A methionine on the target's C-terminal tail marks this site. Acidic residues lie along the same tail, and nearby helices offer a largely nonpolar surface edged with charges. The target is the IIA component of an Enterococcus mannose/fructose/sorbose family phosphotransferase system, and the binder is a nanobody.

Target sequence: MNFLLISHGPMAEAAVISAEMIMGKQENVRTLSVTYDTTLESMEKAISEVYEYFGSHDLMIFCDILGGTPSNASLRFKARKPSVEVVTGFNLPVLIEAFMAKNLPAPELLEIVKIAYSKGQTILETPPAVETTETMDL

Starting nanobody: EVQLVESGGGLVQTGDSLRLSCAASGSRVGFLLMAWFRQAPGKQRELVARVILNGNTKYADFAKVRFTISRDTAKQTVYLQMSSLRPEDTAVYYCAVMVFMELYWGQGTQVTVSS

Predicted starting complex, target first:
């Protein structure tokens, strides 16, 4: 699986850099940014160019927000290339798990991504008077 | 299901060396993190060392000079080389791995250092 991340401004590029701080360099990942000059047509063309760059198969697109230019252009592209997967919403946990699972079948990868997004946002509470020293340090 | 098998513990003398091994299996993907923890009787479990997917390592202060963590990615195995062992290193040593933002623990291996 190859990945394309699309965001308003530089968020997608920064998120990939953050994932690479933990995972090392990712060769199968590209980013696109919406600017004030971006149109639905120009974004769909840019998506098509990334798809061709990856050999015209095995693409999953992450968009920053539902109903924005990234998601709308990605859905138009998917209508012409039905094997392309389109997901809205990403954060650092989602990217780490998606990039680790790149060789799994698309249905399984989609389930992993959905779970990672849900688990990656947690409201932390102060524990009761019993403390633990078990910690992971990424 | 993720399974961890620690080995290499035992009874040794002060100044000896040991190499702990932990073989991980049961994941269809790699492990983001592999680590060693230890727990002495009556004490809390503490990190000894960890290695992450990019190869970066971190050590507890007591381990920085005397212990070395390493990973064999092909075997999905993590090692702890312990040198210049002291009686205060006596503990159960636990392997831990992270996959899908979840931490999995081994059963532990006893290390006992006699004076």
């Amino acid at each position: 699986m190859n990945f394309l991340l699309i965001s308003h401004g530089p968020m997608a590029e920064a998120a990939v850099i953050s994932a690479e701080m933990i995972m090392g360099k990712q060769e199968n990942v590209r980013t696109l940014s919406v600017t004030y000059d971006t149109t639905l047509e120009s974004m769909e063309k840019a998506i098509s160019e990334v798809y061709e760059y990856f050999g015209s198969h095995d693409l999953m697109i992450f968009c920053d927000i539902l109903g924005g230019t990234p998601s709308n252009a990605s859905l138009r592209f998917k209508a012409r290339k039905p094997s392309v997967e389109v997901v809205t919403g990403f954060n650092l946990p989602v990217l780490i798990e998606a990039f680790m699972a790149k060789n799994l079948p698309a249905p399984e990868l989609l389930e992993i991504v959905k779970i990672a997004y849900s688990k990656g946002q947690t409201i932390l509470e102060t524990p009761p008077a019993v403390e633990t020293t078990e910690t992971m340090d990424l | 299901e993720v399974q961890l098998v620690e080995s290499g513990g035992g009874l040794v003398q002060t100044g000896d060396s040991l190499r702990l091994s932990c073989a991980a299996s049961g994941s269809r993907v790699g492990f983001l993190l592999m680590a060693w923890f230890r727990q002495a009787p009556g004490k809390q479990r503490e990190l000894v060392a960890r290695v992450i997917l990019n190869g970066n390592t971190k050590y507890a202060d007591f381990a920085k000079v005397r212990f070395t963590i390493s990973r064999d990615t092909a075997k999905q195995t993590v090692y702890l080389q312990m040198s210049s062992l002291r009686p205060e290193d006596t503990a159960v040593y636990y392997c831990a791995v992270m996959v899908f933002m979840e931490l999995y623990w081994g059963q532990g291996t006893q290390v006992t250092v006699s004076s």

Numbering runs sequentially along each chain, with no antibody scheme. Every structure and every effect on binding here is computed, not measured. Each candidate is built on the reference, the best design so far, and compared with it.

Is the Leu33→Gly candidate predicted to be the better binder? Yes, and it becomes the reference. In CDR1, Leu33 rests against the target's tail methionine, Met136, which glycine hardly reaches. But the binder's Ala35 and Arg50 now meet Met136, and Arg50 hydrogen-bonds to its backbone. Removing the leucine seems to let the tail settle closer.

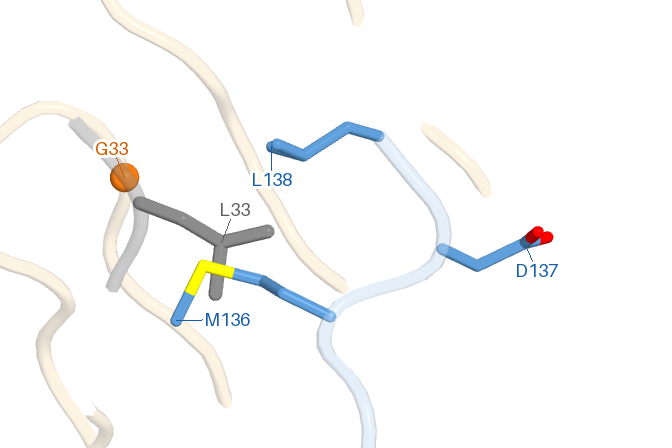
Leu33→Gly beside target Met136, Asp137 and Leu138, with the old side chain gray, the new one orange and target residues blue. Throughout, dashed lines are the polar contacts of just the one model drawn; only those that persist from model to model count as bonds in the text.

Is Arg28→His + Ala96→Leu harmful or helpful? Very harmful, by prediction. Arg28 in CDR1 lies against target Leu104 and forms a salt bridge with Glu108, while Ala96 in CDR3 grazes Met136. The candidate cannot be placed reliably on the target, so its contacts are unknown. Lost charge or crowding by leucine could be responsible.

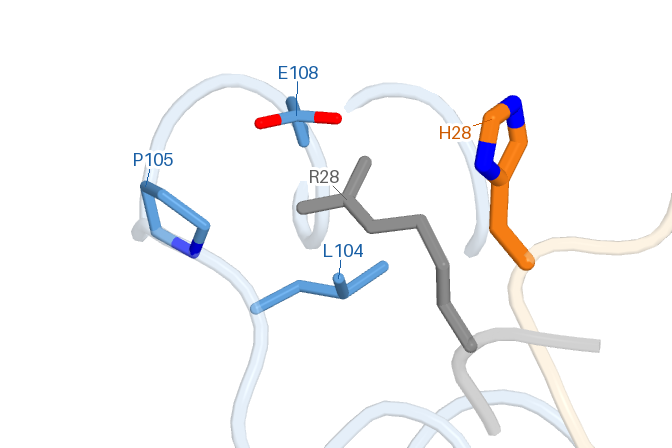
Arg28→His near target Leu104, Pro105 and Glu108.

Would Arg28→Ser + Val29→Gly bind better or worse than the reference? Worse; predicted binding drops. Serine still meets target Leu104 but gives up the Glu108 salt bridge. Glycine all but vacates the nonpolar patch of Met100, Ala101 and Leu104 that valine covers. Either loss may outweigh a new backbone hydrogen bond from binder Phe100 to target Glu97.

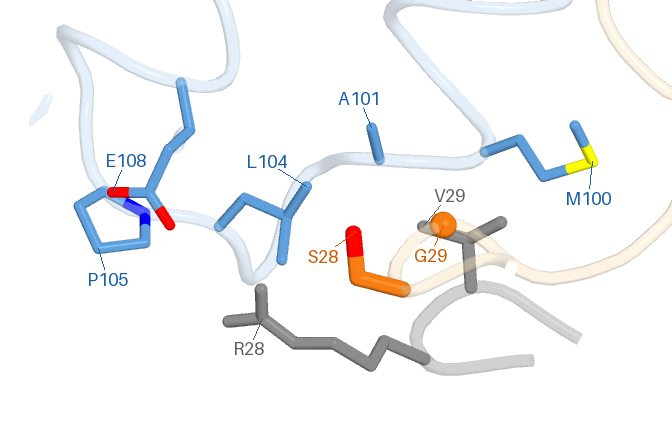
Arg28→Ser + Val29→Gly near target Met100, Ala101, Leu104 and Glu108.

If the reference acquires Val29→Tyr + Asn54→Leu, which way does predicted binding move? Downward, most likely. Tyrosine keeps target Met100 and Leu104 but loses Ala101. In CDR2, leucine retains the backbone-to-backbone hydrogen bond with target Ile22, but loses asparagine's bond to the Met21 backbone and its fit against Ile22 and Met23. The two effects cannot be separated.

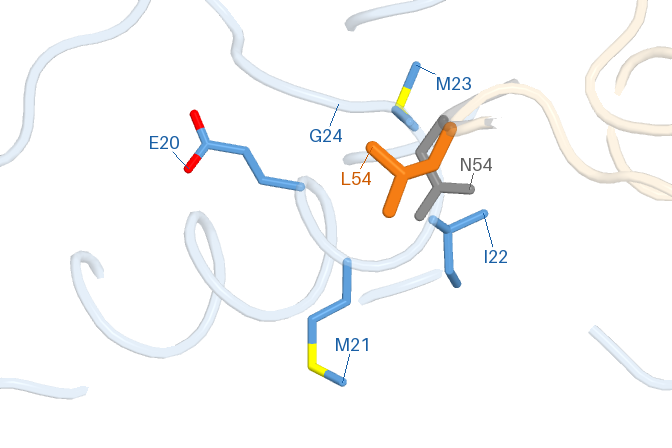
Asn54→Leu beside target Met21, Ile22 and Met23.

With Leu32→Ile + Asn54→His, should we expect improvement? No, expect no meaningful change. In CDR1, isoleucine keeps leucine's contacts with target Ile22, Ile96 and Met100, though not Leu138. Histidine lies against Met21 and Ile22 and preserves the backbone pairing. The hydrogen bond to Met21 disappears here too, so it may be dispensable.

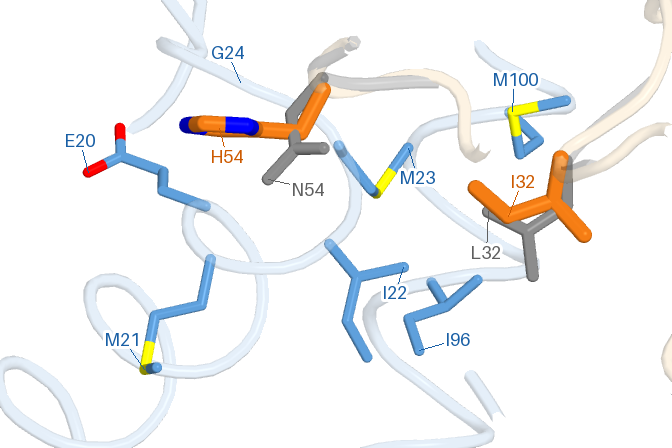
Leu32→Ile + Asn54→His among target Met21, Ile22, Ile96 and Met100.

Is Arg50→Phe predicted to make the better binder? No, a worse one. From CDR2, Arg50 hydrogen-bonds to the backbone of target Met136 and Asp137. Phenylalanine lies along those residues and Leu138, but its ring cannot donate such bonds, and several other contacts fall away. Nonpolar contact alone appears insufficient here.

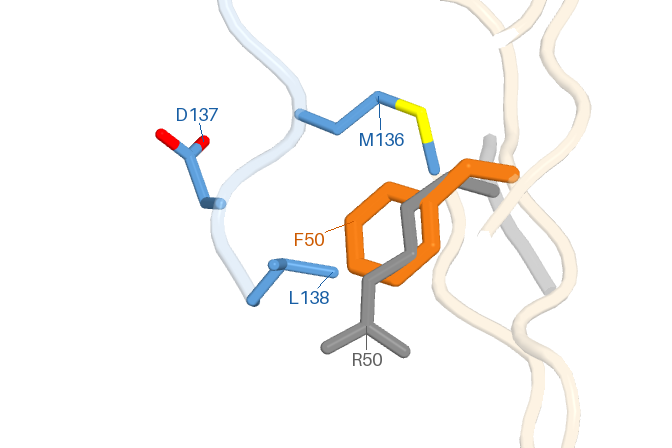
Arg50→Phe against target Met136, Asp137 and Leu138.

Does Lys58→Asn harm or help? Neither, the prediction suggests. This CDR2 lysine makes a salt bridge with target Asp137 and a hydrogen bond to its backbone, whereas the shorter, neutral asparagine scarcely reaches it. Perhaps these bonds are exposed to water and worth little.

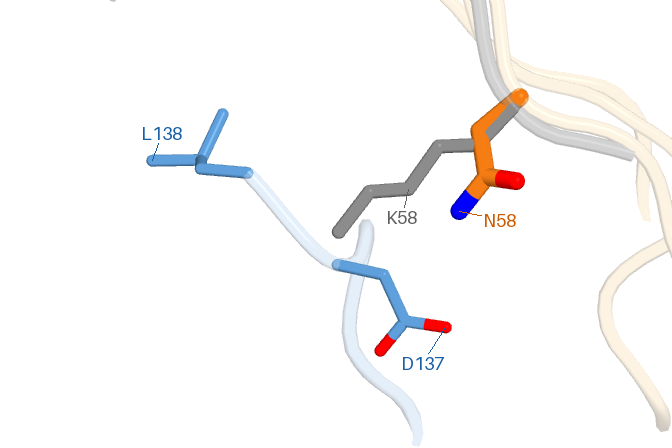
Lys58→Asn near target Asp137 and Leu138.

Does Met34→Ile + Arg50→Lys bind better or worse? Worse, as modelled. Position 34 in CDR1 only brushes target Met136 with either side chain. Lysine keeps the hydrogen bonds to the tail's backbone but loses arginine's close fit against Met136, and contacts shift elsewhere. With the phenylalanine result, this suggests position 50 needs both bonding and packing, though Ile34 may share the blame.

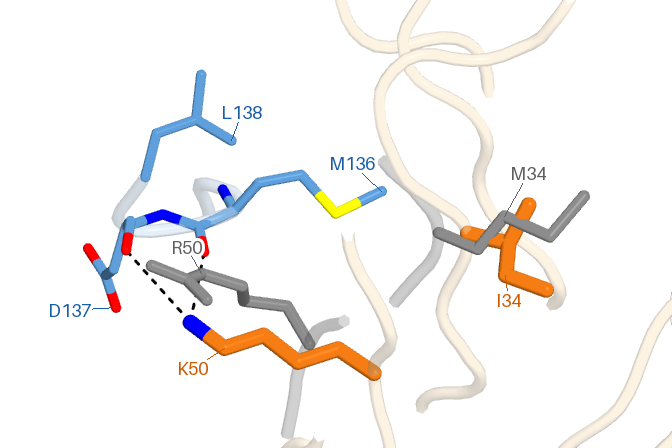
Met34→Ile + Arg50→Lys beside target Met136, Asp137 and Leu138.

Suppose the reference takes on Leu103→Phe: where does binding go? Downward, by prediction. Both side chains at this CDR3 position meet target Thr135 and Met136, so the contacts do not explain the decline. A rigid ring may simply fit less comfortably.

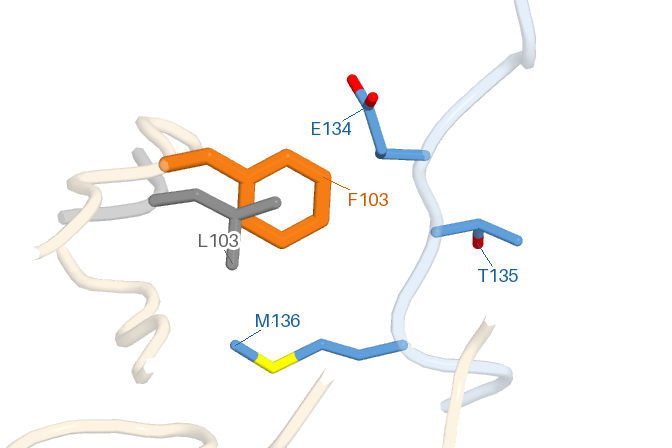
Leu103→Phe next to target Glu134, Thr135 and Met136.

If we introduce Leu53→Trp, should the binder improve? No, expect about the same. In CDR2, leucine touches target Met23, and tryptophan extends to Met100 as well. Binder Phe100 also picks up target Ile115 and Ala116. There seems to be room for bulk, but little reward.

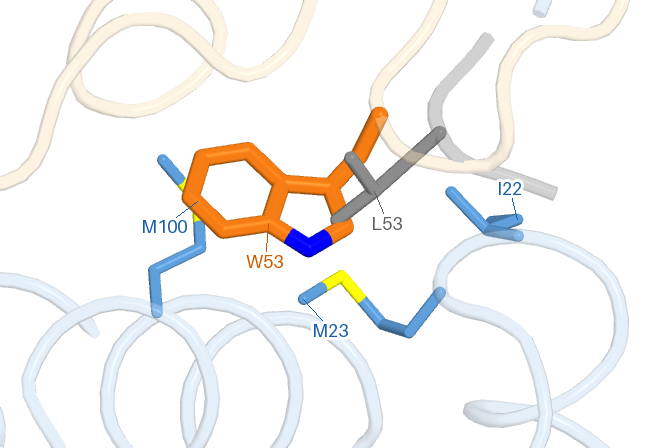
Leu53→Trp near target Ile22, Met23 and Met100.

Is the Ile52→Ser candidate predicted to bind better? No, worse. Ile52 in CDR2 sits against target Ile22, which the small, polar serine hardly touches. Binder Asn54 also loses its backbone pairing with Ile22, so the isoleucine probably helps hold this loop in position.

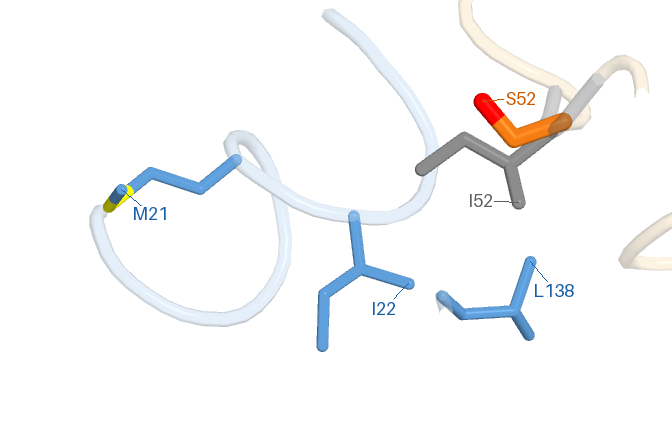
Ile52→Ser near target Met21, Ile22 and Leu138.

Is Phe31→Trp + Val99→Arg harmful or helpful? Very helpful, by prediction, and this becomes the reference. Either ring at CDR1 position 31 only skims target Met100. In CDR3, valine has no consistent partner, but arginine forms a salt bridge with target Glu97. Binder Phe100 gains a backbone hydrogen bond to Glu97 and contact with Ile115, and framework Phe37 reaches Thr135, although Leu32 loses Ile22 and Met100. The new charge pair is a plausible cause, but neither substitution is tested alone.

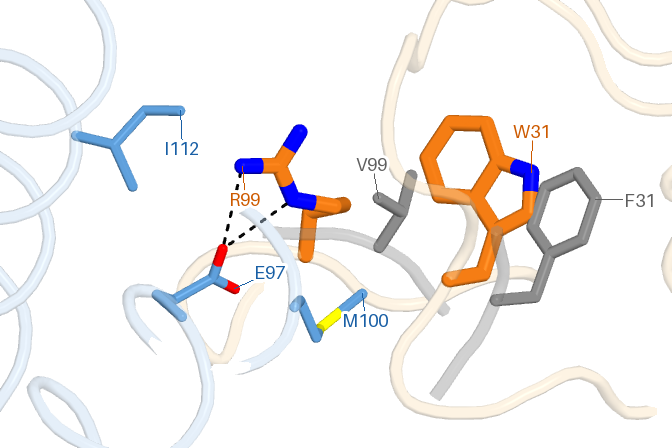
Phe31→Trp + Val99→Arg near target Glu97, Met100 and Ile112.

Would Gly30→Pro bind better or worse than this reference? Worse; predicted binding falls. In CDR1, proline presses against target Met100, which glycine only grazes, and binder Leu32 regains Ile22 and Met100, while Phe37 loses Thr135. These contacts offer no clear explanation; the loop may need glycine's backbone freedom.

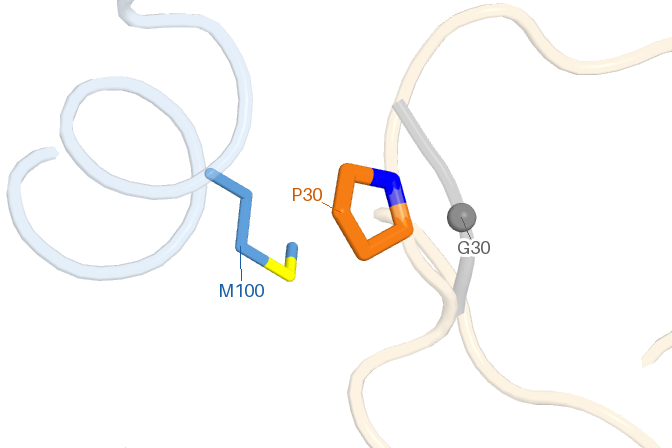
Gly30→Pro beside target Met100.

If the reference acquires Phe100→Tyr, which way should we expect binding to move? Probably nowhere. Both CDR3 rings lie against target Glu97, Ile112, Ile115 and Ala116, and the backbone hydrogen bond to Glu97 survives. Tyrosine also reaches Lys119, but its hydroxyl appears merely tolerated.

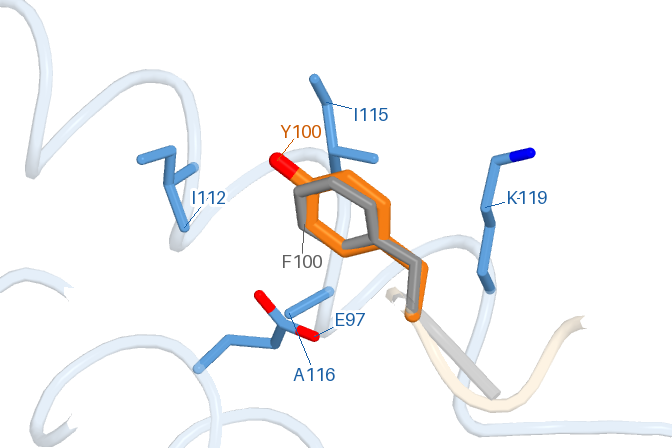
Phe100→Tyr among target Glu97, Ile112, Ile115, Ala116 and Lys119.

Should we expect improvement from Glu102→Asp + Leu103→Phe? No, expect a large decline. In CDR3, the shorter aspartate keeps the salt bridge with target Lys119 but no longer lies against it. Phenylalanine adds Thr135 to the Met136 contact, while binder Phe100 loses Ile112 and its bond to Glu97, and Phe37 loses Thr135. Leu103→Phe alone is unfavorable on the earlier reference, and aspartate may compound that by tugging on the loop.

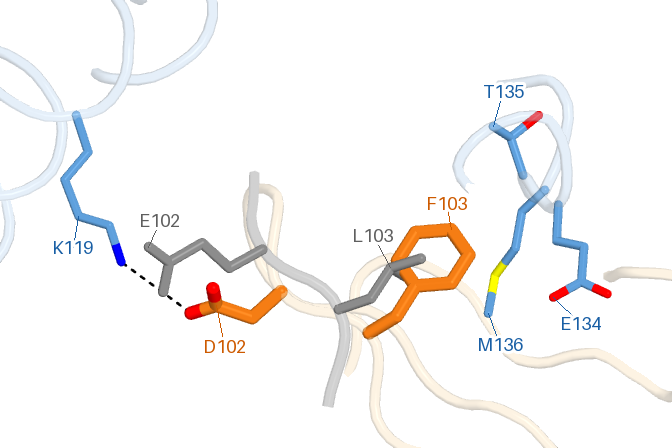
Glu102→Asp + Leu103→Phe near target Lys119, Thr135 and Met136.

The best design overall carries Phe31→Trp + Leu33→Gly + Val99→Arg. It is predicted to bind far better than the starting nanobody, with a confidently modelled interface.

Final sequence: EVQLVESGGGLVQTGDSLRLSCAASGSRVGWLGMAWFRQAPGKQRELVARVILNGNTKYADFAKVRFTISRDTAKQTVYLQMSSLRPEDTAVYYCAVMRFMELYWGQGTQVTVSS

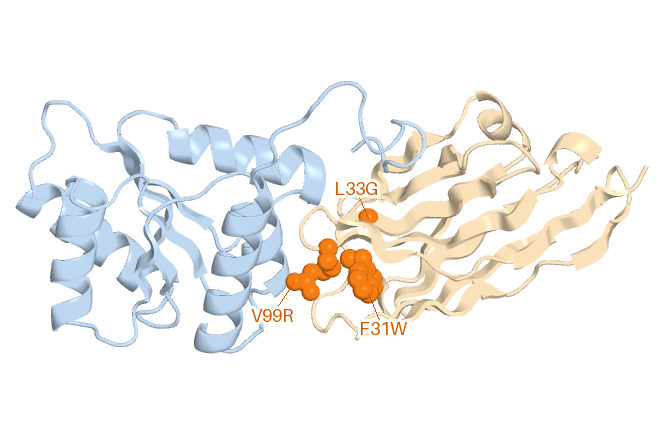
The final complex, with the target pale blue, the binder pale orange and side chains that differ from the start as orange spheres.

So what does this target want? Along its tail, the predictions favor room for Met136: glycine at binder position 33, arginine at 50 to bond with the backbone and lie against the methionine, and leucine at 103. Against the helices, they favor nonpolar isoleucine at 52, an aromatic ring at 100 and glycine at 30. With less certainty, since these change only in pairs, they favor valine at 29, tryptophan at 31 and complementary charges: binder Arg28, Arg99 and Glu102 facing target Glu108, Glu97 and Lys119.

Positions 53 and 58 look tolerant, as do 32 and 54 when isoleucine and histidine come together. The predictions discourage leucine at 33, phenylalanine at 50 or 103, serine at 52 and proline at 30, even where a side chain makes additional contact with the target.